The target is a cold shock domain-containing protein from Gammaproteobacteria.

Target sequence: MEDPEYYKGIINTYNHLKGFGFIRREKGKDVFFFFEDFIERNANITIGDTVKFIIEKKPKGPRAFKIEVVSGIDQH

Starting antibody Fv, with the heavy chain (HC) and light chain (LC) each numbered sequentially: VH: QVQLVQSGAEVKKPGASVKVSCKAFGYTFTAYYMHWVRQAPGQGLEWVGWIFVINGFTNYAQKFQGRVTMTRDTSISTAYMELSRLRSDDTAVYYCARPNKESRDLDIWGQGTMVTVSS VL: DIQMTQSPSSVSASVGDRVTIACRASESIDDFLNWYQQRPGKAPQLLIYAASNLHSGVPSRFSGSGSGTDFTLTINSLQPEDFATYYCQQSYFNLYTFGGGTKLEIK

In silico complex, binder last:
Amino acid sequence: MEDPEYYKGIINTYNHLKGFGFIRREKGKDVFFFFEDFIERNANITIGDTVKFIIEKKPKGPRAFKIEVVSGIDQH
Amino acid sequence: QVQLVQSGAEVKKPGASVKVSCKAFGYTFTAYYMHWVRQAPGQGLEWVGWIFVINGFTNYAQKFQGRVTMTRDTSISTAYMELSRLRSDDTAVYYCARPNKESRDLDIWGQGTMVTVSS
Amino acid sequence: DIQMTQSPSSVSASVGDRVTIACRASESIDDFLNWYQQRPGKAPQLLIYAASNLHSGVPSRFSGSGSGTDFTLTINSLQPEDFATYYCQQSYFNLYTFGGGTKLEIK
């Protein structure tokens, strides 16, 4: 079996009350996620974080799953 | 109400650097990207790059890589674009512009800053 | 790199005319195509976003259409204030690209 294909993006928006947001990619539509789509339980979801994830097509558009924060970006 | 106010016109010699400021009013500065776009006299619009204000991530058009630096100061809601090793063909009006979060169009523009590079 | 080709580069027209401006992307950008108007000496202003949606306050004589690679801006019944330069711009990629512009002049 092939490993799942992972994508990278930046958390662009997050609604803390409803628990959903969108990931901005290098190209294409933003990718929807629920807070439960993070691998880490109770992940600290921060706008601007770089994440990796897998994509599943859904009727309303792409949705992210198995989301992990990769390194935060420190710019000097 | 929502607006972007840029610093005044600059005259520079070839080889110098220029730093243009863009102060944001009337919205949450950290929630948005800031884009920079330039226009040489009589020419079209040219995208320079963006900065994501909350984390300082940048992305620049290839022709500006290595010469442009975009920064921000969130304490005064101000974005900056610095262009180094100026040459005469950098003479242009430089605009800052804010995109809509969802639709990505540039819906708010600064008034522009004229940068003139001449010996 | 994605290229945005606008045509024509200029057009002469009279008040009351109908004008159509074309924009073509070198690869599909879905509907991530925006149109801007720029009057002489002024900053650009958003007219249309997502190919066909009028920005707030834009008169209904402006319309946009297209998806994928081929897009048009149509101005029905030109008014004196419509004589300006028009730019298309793609936002499908994180690296934005403008078209070369179309200058609309009074005849």

All structures and effects on binding described here come from computation, not experiment.

## Candidate 1: LC F32->E

LC F32, in CDR-L1, rests against target K29. Replacing it with glutamate is predicted to weaken binding, and the model cannot place the variant reliably on the target. A carboxylate could in principle pair with the lysine, but lysine also has a long hydrocarbon stem, and covering that stem with a ring may be worth more here.

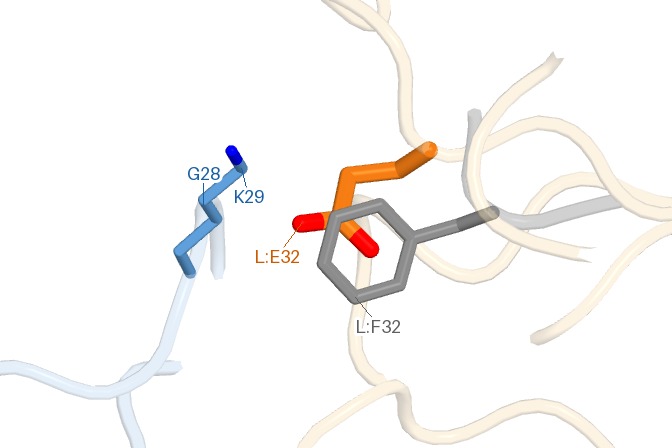
LC F32->E beside target G28 and K29, with the old side chain in gray, the new one in orange and target residues in blue. In every panel, a dashed line is a polar contact in that particular model; a bond that most other predictions lack is treated as absent in the text.

## Candidate 2: HC F57->W

This mutation enlarges a CDR-H2 ring that lies against target I73. It is predicted to destabilize the complex. No dependable binding geometry emerges, so the cause is uncertain, though the indole may be too bulky for the space.

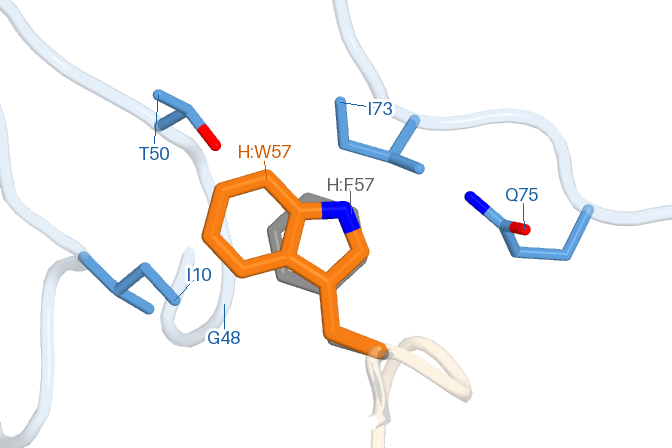
HC F57->W laid onto the parent's pose, near target I10, G48 and I73.

## Candidate 3: HC Y33->L

In CDR-H1, HC Y33 only grazes target N12 and R24. With leucine in its place, binding is predicted to weaken. The variant's placement is uncertain, and such light contacts hardly explain the loss. One possibility is that these polar neighbors prefer tyrosine's ring and hydroxyl to a shorter, purely hydrocarbon side chain.

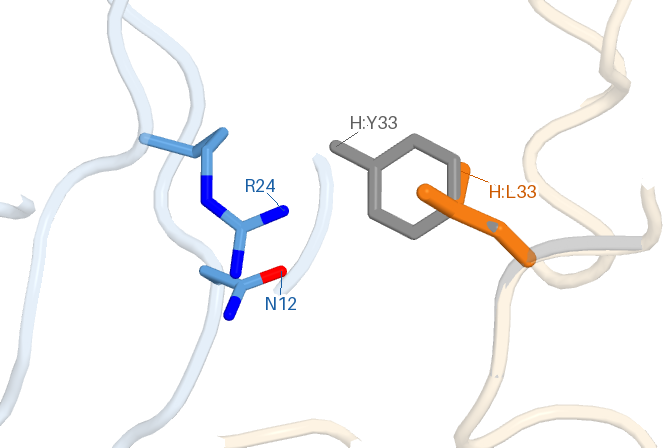
HC Y33->L superimposed on the parent's pose, with target N12 and R24.

## Candidate 4: HC I54->L

HC I54 in CDR-H2 makes a hydrophobic contact with target I47. Leucine keeps the same atoms but moves the branch point one carbon outward. The mutation is predicted to destabilize the complex, and it leaves no well-defined binding mode. The contact probably depends on shape as well as hydrophobicity.

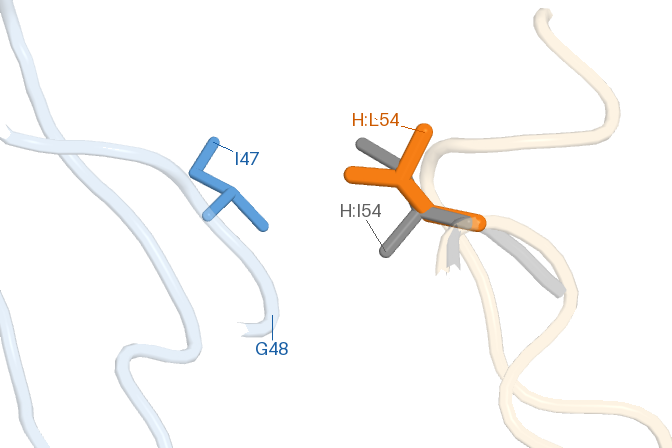
HC I54->L overlaid on the parent's pose, next to target I47 and G48.

## Candidate 5: LC D30->Q

Here a neutral amide replaces a CDR-L1 carboxylate that makes only glancing contact with target K29. The change is predicted to weaken binding. There is no reliable structure to inspect, but opposite charges attract without close packing, and the aspartate may help in that way. The starting design is still the parent.

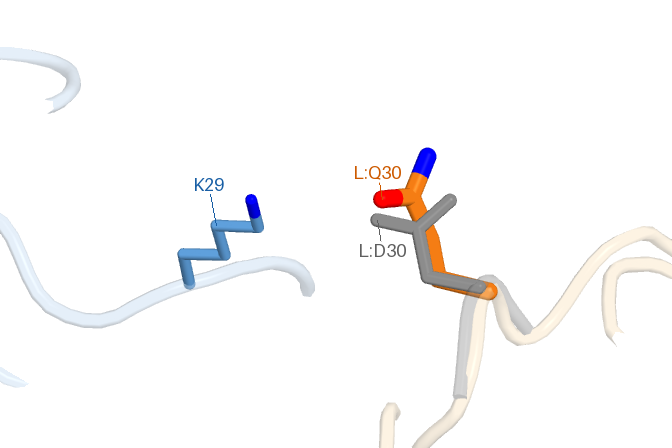
LC D30->Q laid onto the parent's pose, beside target K29.

## Candidate 6: HC F57->L

The ring of HC F57, which touches target I73, gives way to a smaller aliphatic side chain. This candidate is predicted to strengthen binding and becomes the parent. HC L57 sits against target I10 instead of I73, and elsewhere HC Y33 gains a hydrogen bond to target N12. Taken with the tryptophan result, this suggests that less bulk at HC position 57 lets the heavy chain settle better against the strand carrying I10 and N12.

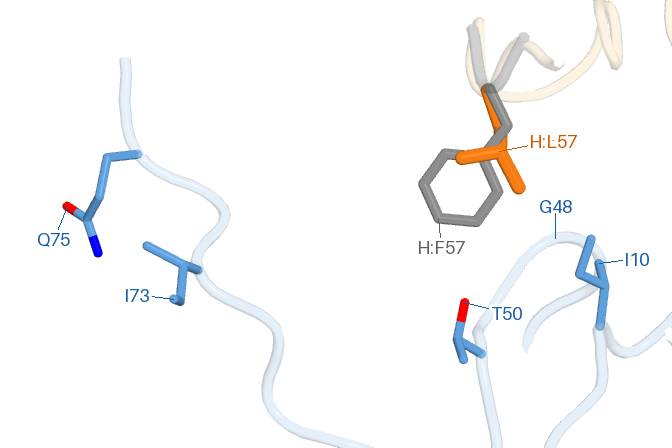
HC F57->L among target I10, G48, T50 and I73.

## Candidate 7: HC Y33->R

In the new parent, HC Y33 both touches target N12 and hydrogen-bonds to it. Arginine at this position is predicted to destabilize the complex severely, and no trustworthy arrangement is found. Although arginine can donate hydrogen bonds, it probably cannot reproduce the geometry of the rigid phenol. It would also bring positive charge near target R24.

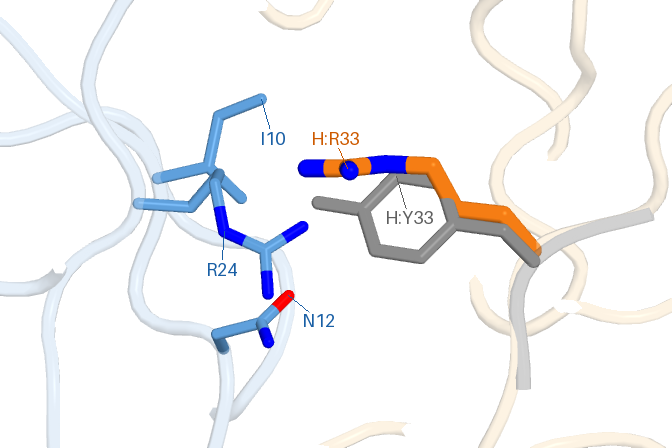
HC Y33->R superimposed on the parent's pose, with target I10, N12 and R24.

## Candidate 8: HC N55->L

HC N55 in CDR-H2 lies against target G48 and forms a hydrogen bond to its backbone. Mutation to leucine is predicted to weaken binding greatly. The new contacts cannot be assigned with confidence. Glycine leaves its polar backbone accessible, and a bulkier, nonpolar neighbor may crowd that backbone or screen it from water without compensation.

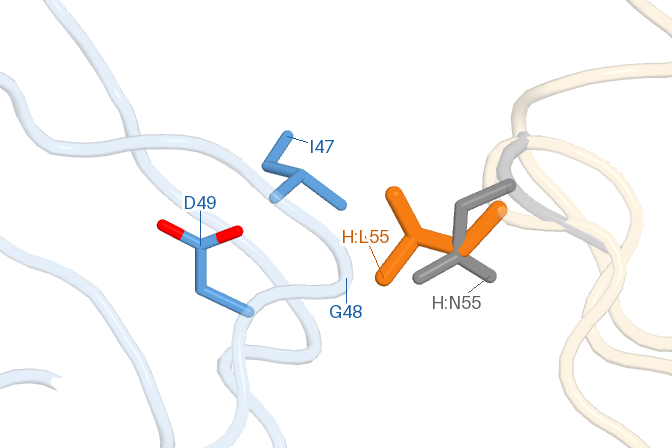
HC N55->L overlaid on the parent's pose, near target I47, G48 and D49.

## Candidate 9: LC F93->E

LC F93 in CDR-L3 leans on target K27. Exchanging the ring for glutamate is predicted to stabilize the complex, and the mutation is carried forward with HC F57->L.

LC E93 still lies against target K27. A salt bridge to that lysine also appears, but it comes from LC E27 in CDR-L1. The new glutamate plausibly keeps enough packing while making the lysine's surroundings more negative and easing the approach of LC E27. The same substitution fares badly at LC F32, so a nearby lysine is not enough to call for an acid.

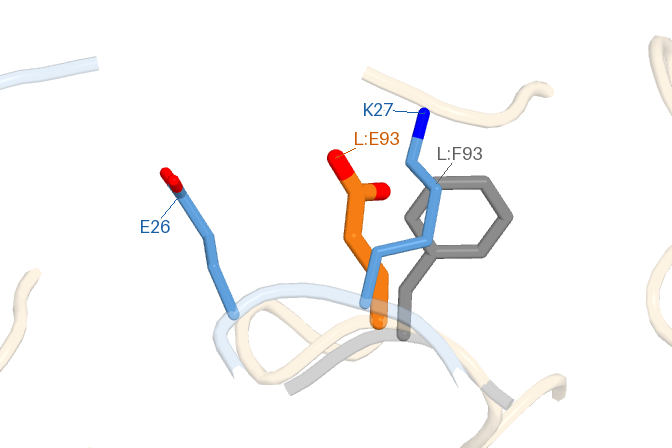
LC F93->E beside target E26 and K27.

## Candidate 10: HC I54->G

Glycine removes the side chain with which HC I54 meets target I47. Binding is predicted to weaken sharply. HC G54 makes no lasting contact with the target, and the effects spread: HC Y33 loses its hydrogen bond and packing with target N12 and rests on target R24, while HC K101 gains hydrogen bonding to N12. The lost hydrophobic contact, perhaps together with a looser loop, seems to outweigh these gains.

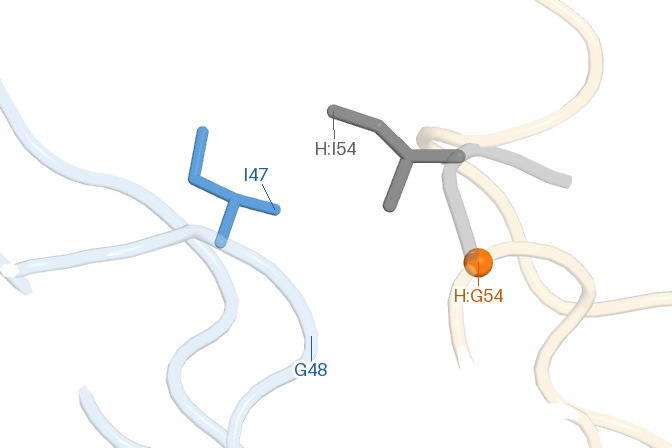
HC I54->G next to target I47 and G48.

## Candidate 11: LC Y92->Q

LC Y92 in CDR-L3 covers target K27 and G28, and its backbone hydrogen-bonds to that of G28. Glutamine is predicted to destabilize the complex markedly, with the partners' arrangement left unresolved. Since glutamine offers the same backbone groups, the ring is the likely loss. Its flat face may both fit this target loop and hold the main chains in register.

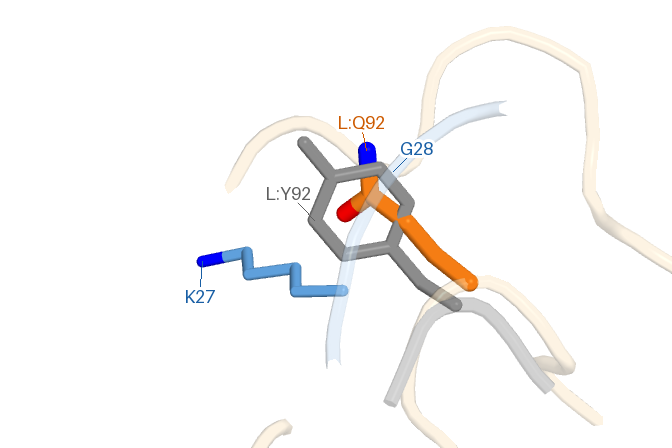
LC Y92->Q with target K27 and G28.

## Candidate 12: HC W50->L

The indole of HC W50, in CDR-H2, contacts target I10. Leucine is also hydrophobic but considerably smaller. This mutation is predicted to weaken binding by a wide margin and yields no credible docking geometry. Leucine reaches target I10 from HC position 57, but from position 50 the contact may require tryptophan's length and breadth.

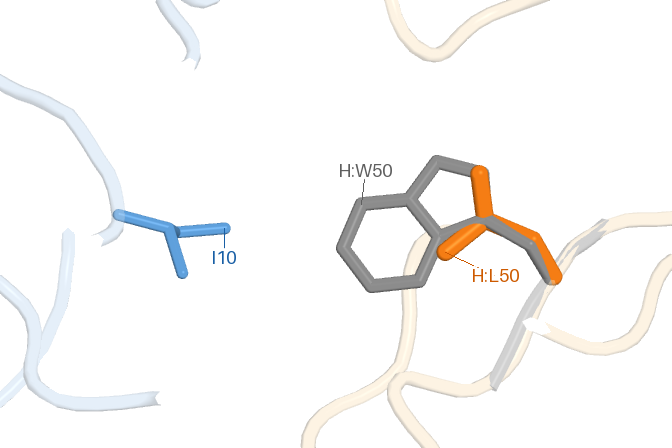
HC W50->L laid onto the parent's pose, beside target I10.

## Candidate 13: HC Y33->S

Serine retains a hydroxyl but drops the ring of HC Y33, which packs and hydrogen-bonds with target N12. The change is predicted to destabilize the complex strongly, and the variant cannot be positioned with confidence. Serine is probably too short to put its hydroxyl in the same place. The losses with leucine, arginine and serine together suggest that the site uses both the ring and its polar tip.

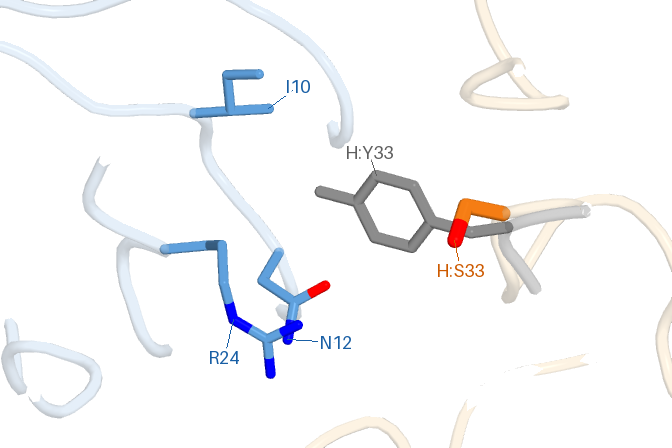
HC Y33->S near target I10, N12 and R24.

## Candidate 14: HC I54->Y

A large aromatic residue now replaces HC I54, the partner of target I47. It is predicted to weaken binding, though less than glycine does. HC Y54 still touches I47, so the contacts alone do not account for the result. With leucine also disfavored, the compact, beta-branched shape of isoleucine appears to fit best among those tried.

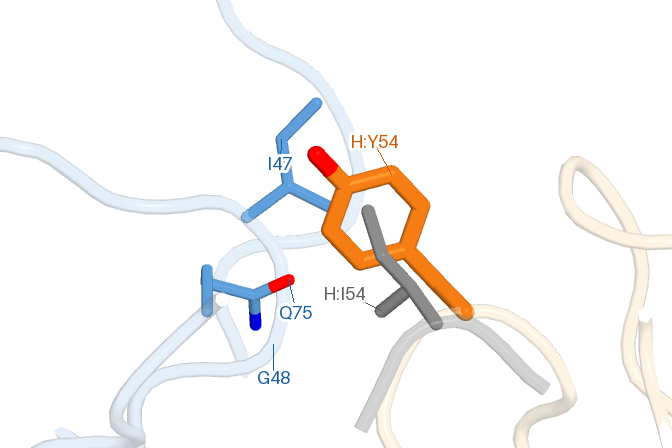
HC I54->Y with target I47, G48 and Q75.

## Candidate 15: HC F52->H

HC F52 in CDR-H2 spans target I10, I47 and G48. Histidine keeps a flat ring, but a smaller and more polar one. Binding is predicted to weaken substantially, and no clear bound structure results. A likely reason is that histidine's nitrogens must shed water to lie against isoleucine side chains, which offer no hydrogen bonds in return.

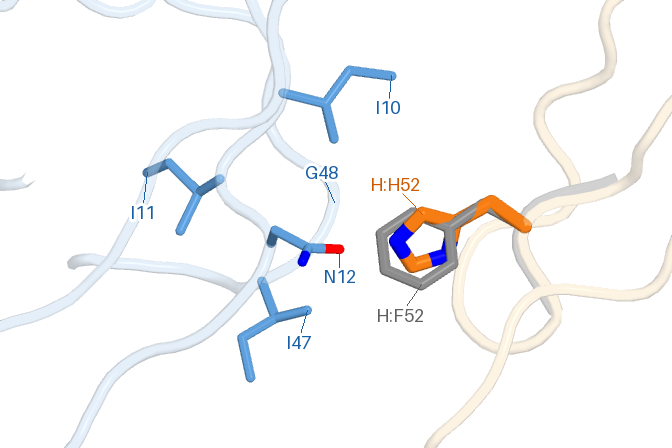
HC F52->H among target I10, N12, I47 and G48.

## Candidate 16: HC P99->E

HC P99 in CDR-H3 has no persistent contact with the target. Glutamate here is predicted to strengthen binding, and this candidate becomes the parent.

HC E99 forms a salt bridge with target R24, and the surrounding contacts reorganize. LC N94 gains a hydrogen bond to R24, and HC Y33 shifts its packing from target N12 to R24 while keeping its hydrogen bond to N12. HC K101 gives up its backbone hydrogen bond to R24 and gains a bond to the backbone of N12, while HC R104 no longer packs against R24. The acid probably helps by supplying a counter-charge where target and antibody arginines lie close together, although removing proline's backbone constraint may also contribute.

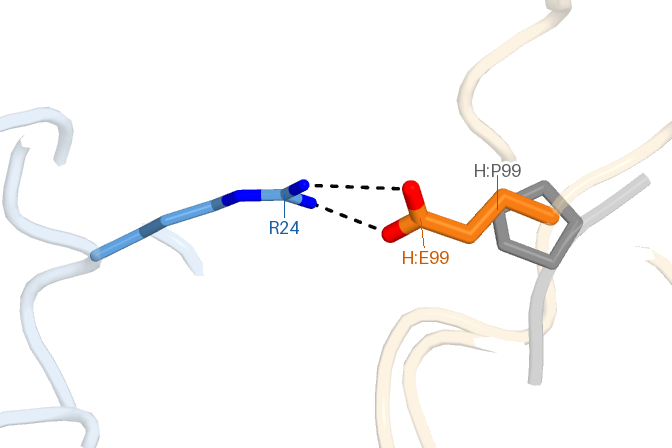
HC P99->E beside target R24.

## Candidate 17: HC N55->S

Serine shortens HC N55, which touches target G48 and hydrogen-bonds to its backbone. Predicted binding is essentially unchanged, and the parent is retained. HC S55 stays against G48 without the hydrogen bond. That bond therefore seems dispensable, and the large penalty for leucine more likely reflects its bulk or nonpolar character.

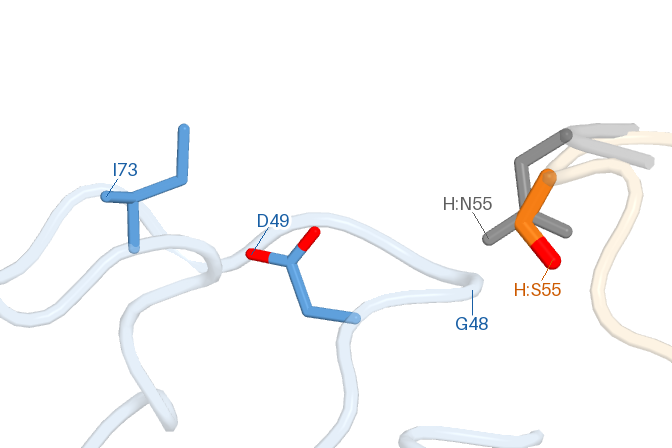
HC N55->S near target G48, D49 and I73.

## The resulting design

The best design is candidate 16, which combines HC F57->L, HC P99->E and LC F93->E. Together these mutations are predicted to strengthen binding greatly relative to the start, and the interface is modelled with confidence.

Final sequence: VH: QVQLVQSGAEVKKPGASVKVSCKAFGYTFTAYYMHWVRQAPGQGLEWVGWIFVINGLTNYAQKFQGRVTMTRDTSISTAYMELSRLRSDDTAVYYCARENKESRDLDIWGQGTMVTVSS VL: DIQMTQSPSSVSASVGDRVTIACRASESIDDFLNWYQQRPGKAPQLLIYAASNLHSGVPSRFSGSGSGTDFTLTINSLQPEDFATYYCQQSYENLYTFGGGTKLEIK

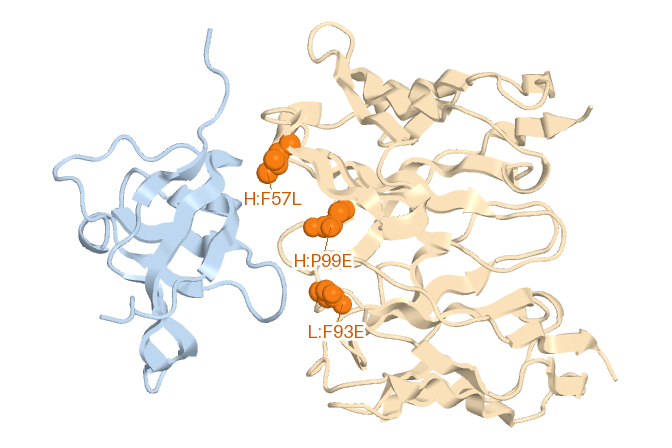
The whole final complex, with the target in pale blue, the antibody in pale orange and the side chains that differ from the start as orange spheres.

On the hydrophobic patch formed by target I10, I47 and G48, the predictions favor closely fitted CDR-H2 side chains: broad aromatics at HC W50 and F52, isoleucine at HC 54, and leucine in preference to a ring at HC 57. Beside target G48, HC 55 suits a small polar residue, either asparagine or serine.

Around target N12 and R24, they favor tyrosine at HC 33 and an acid at HC 99, with LC N94 and Y96 also hydrogen-bonding to R24. Along the target loop from E26 to D30, they favor a mixture of rings and charges. LC F32 covers target K29, LC Y92 covers target K27 and G28, and the acids LC E27, D30 and E93 lie near those lysines. Backbone hydrogen bonds from LC Y92 and N94, and a salt bridge from HC R104 to target D30, also hold this loop in the model.

The changes to avoid, by these predictions, are removing the rings at HC 33, HC 50, LC 32 or LC 92, making HC 52 more polar, reshaping HC 54, placing a bulky hydrophobe at HC 55, enlarging HC 57 and neutralizing LC 30. Added negative charge is favored near the target's basic residues where it preserves existing packing or creates a new contact.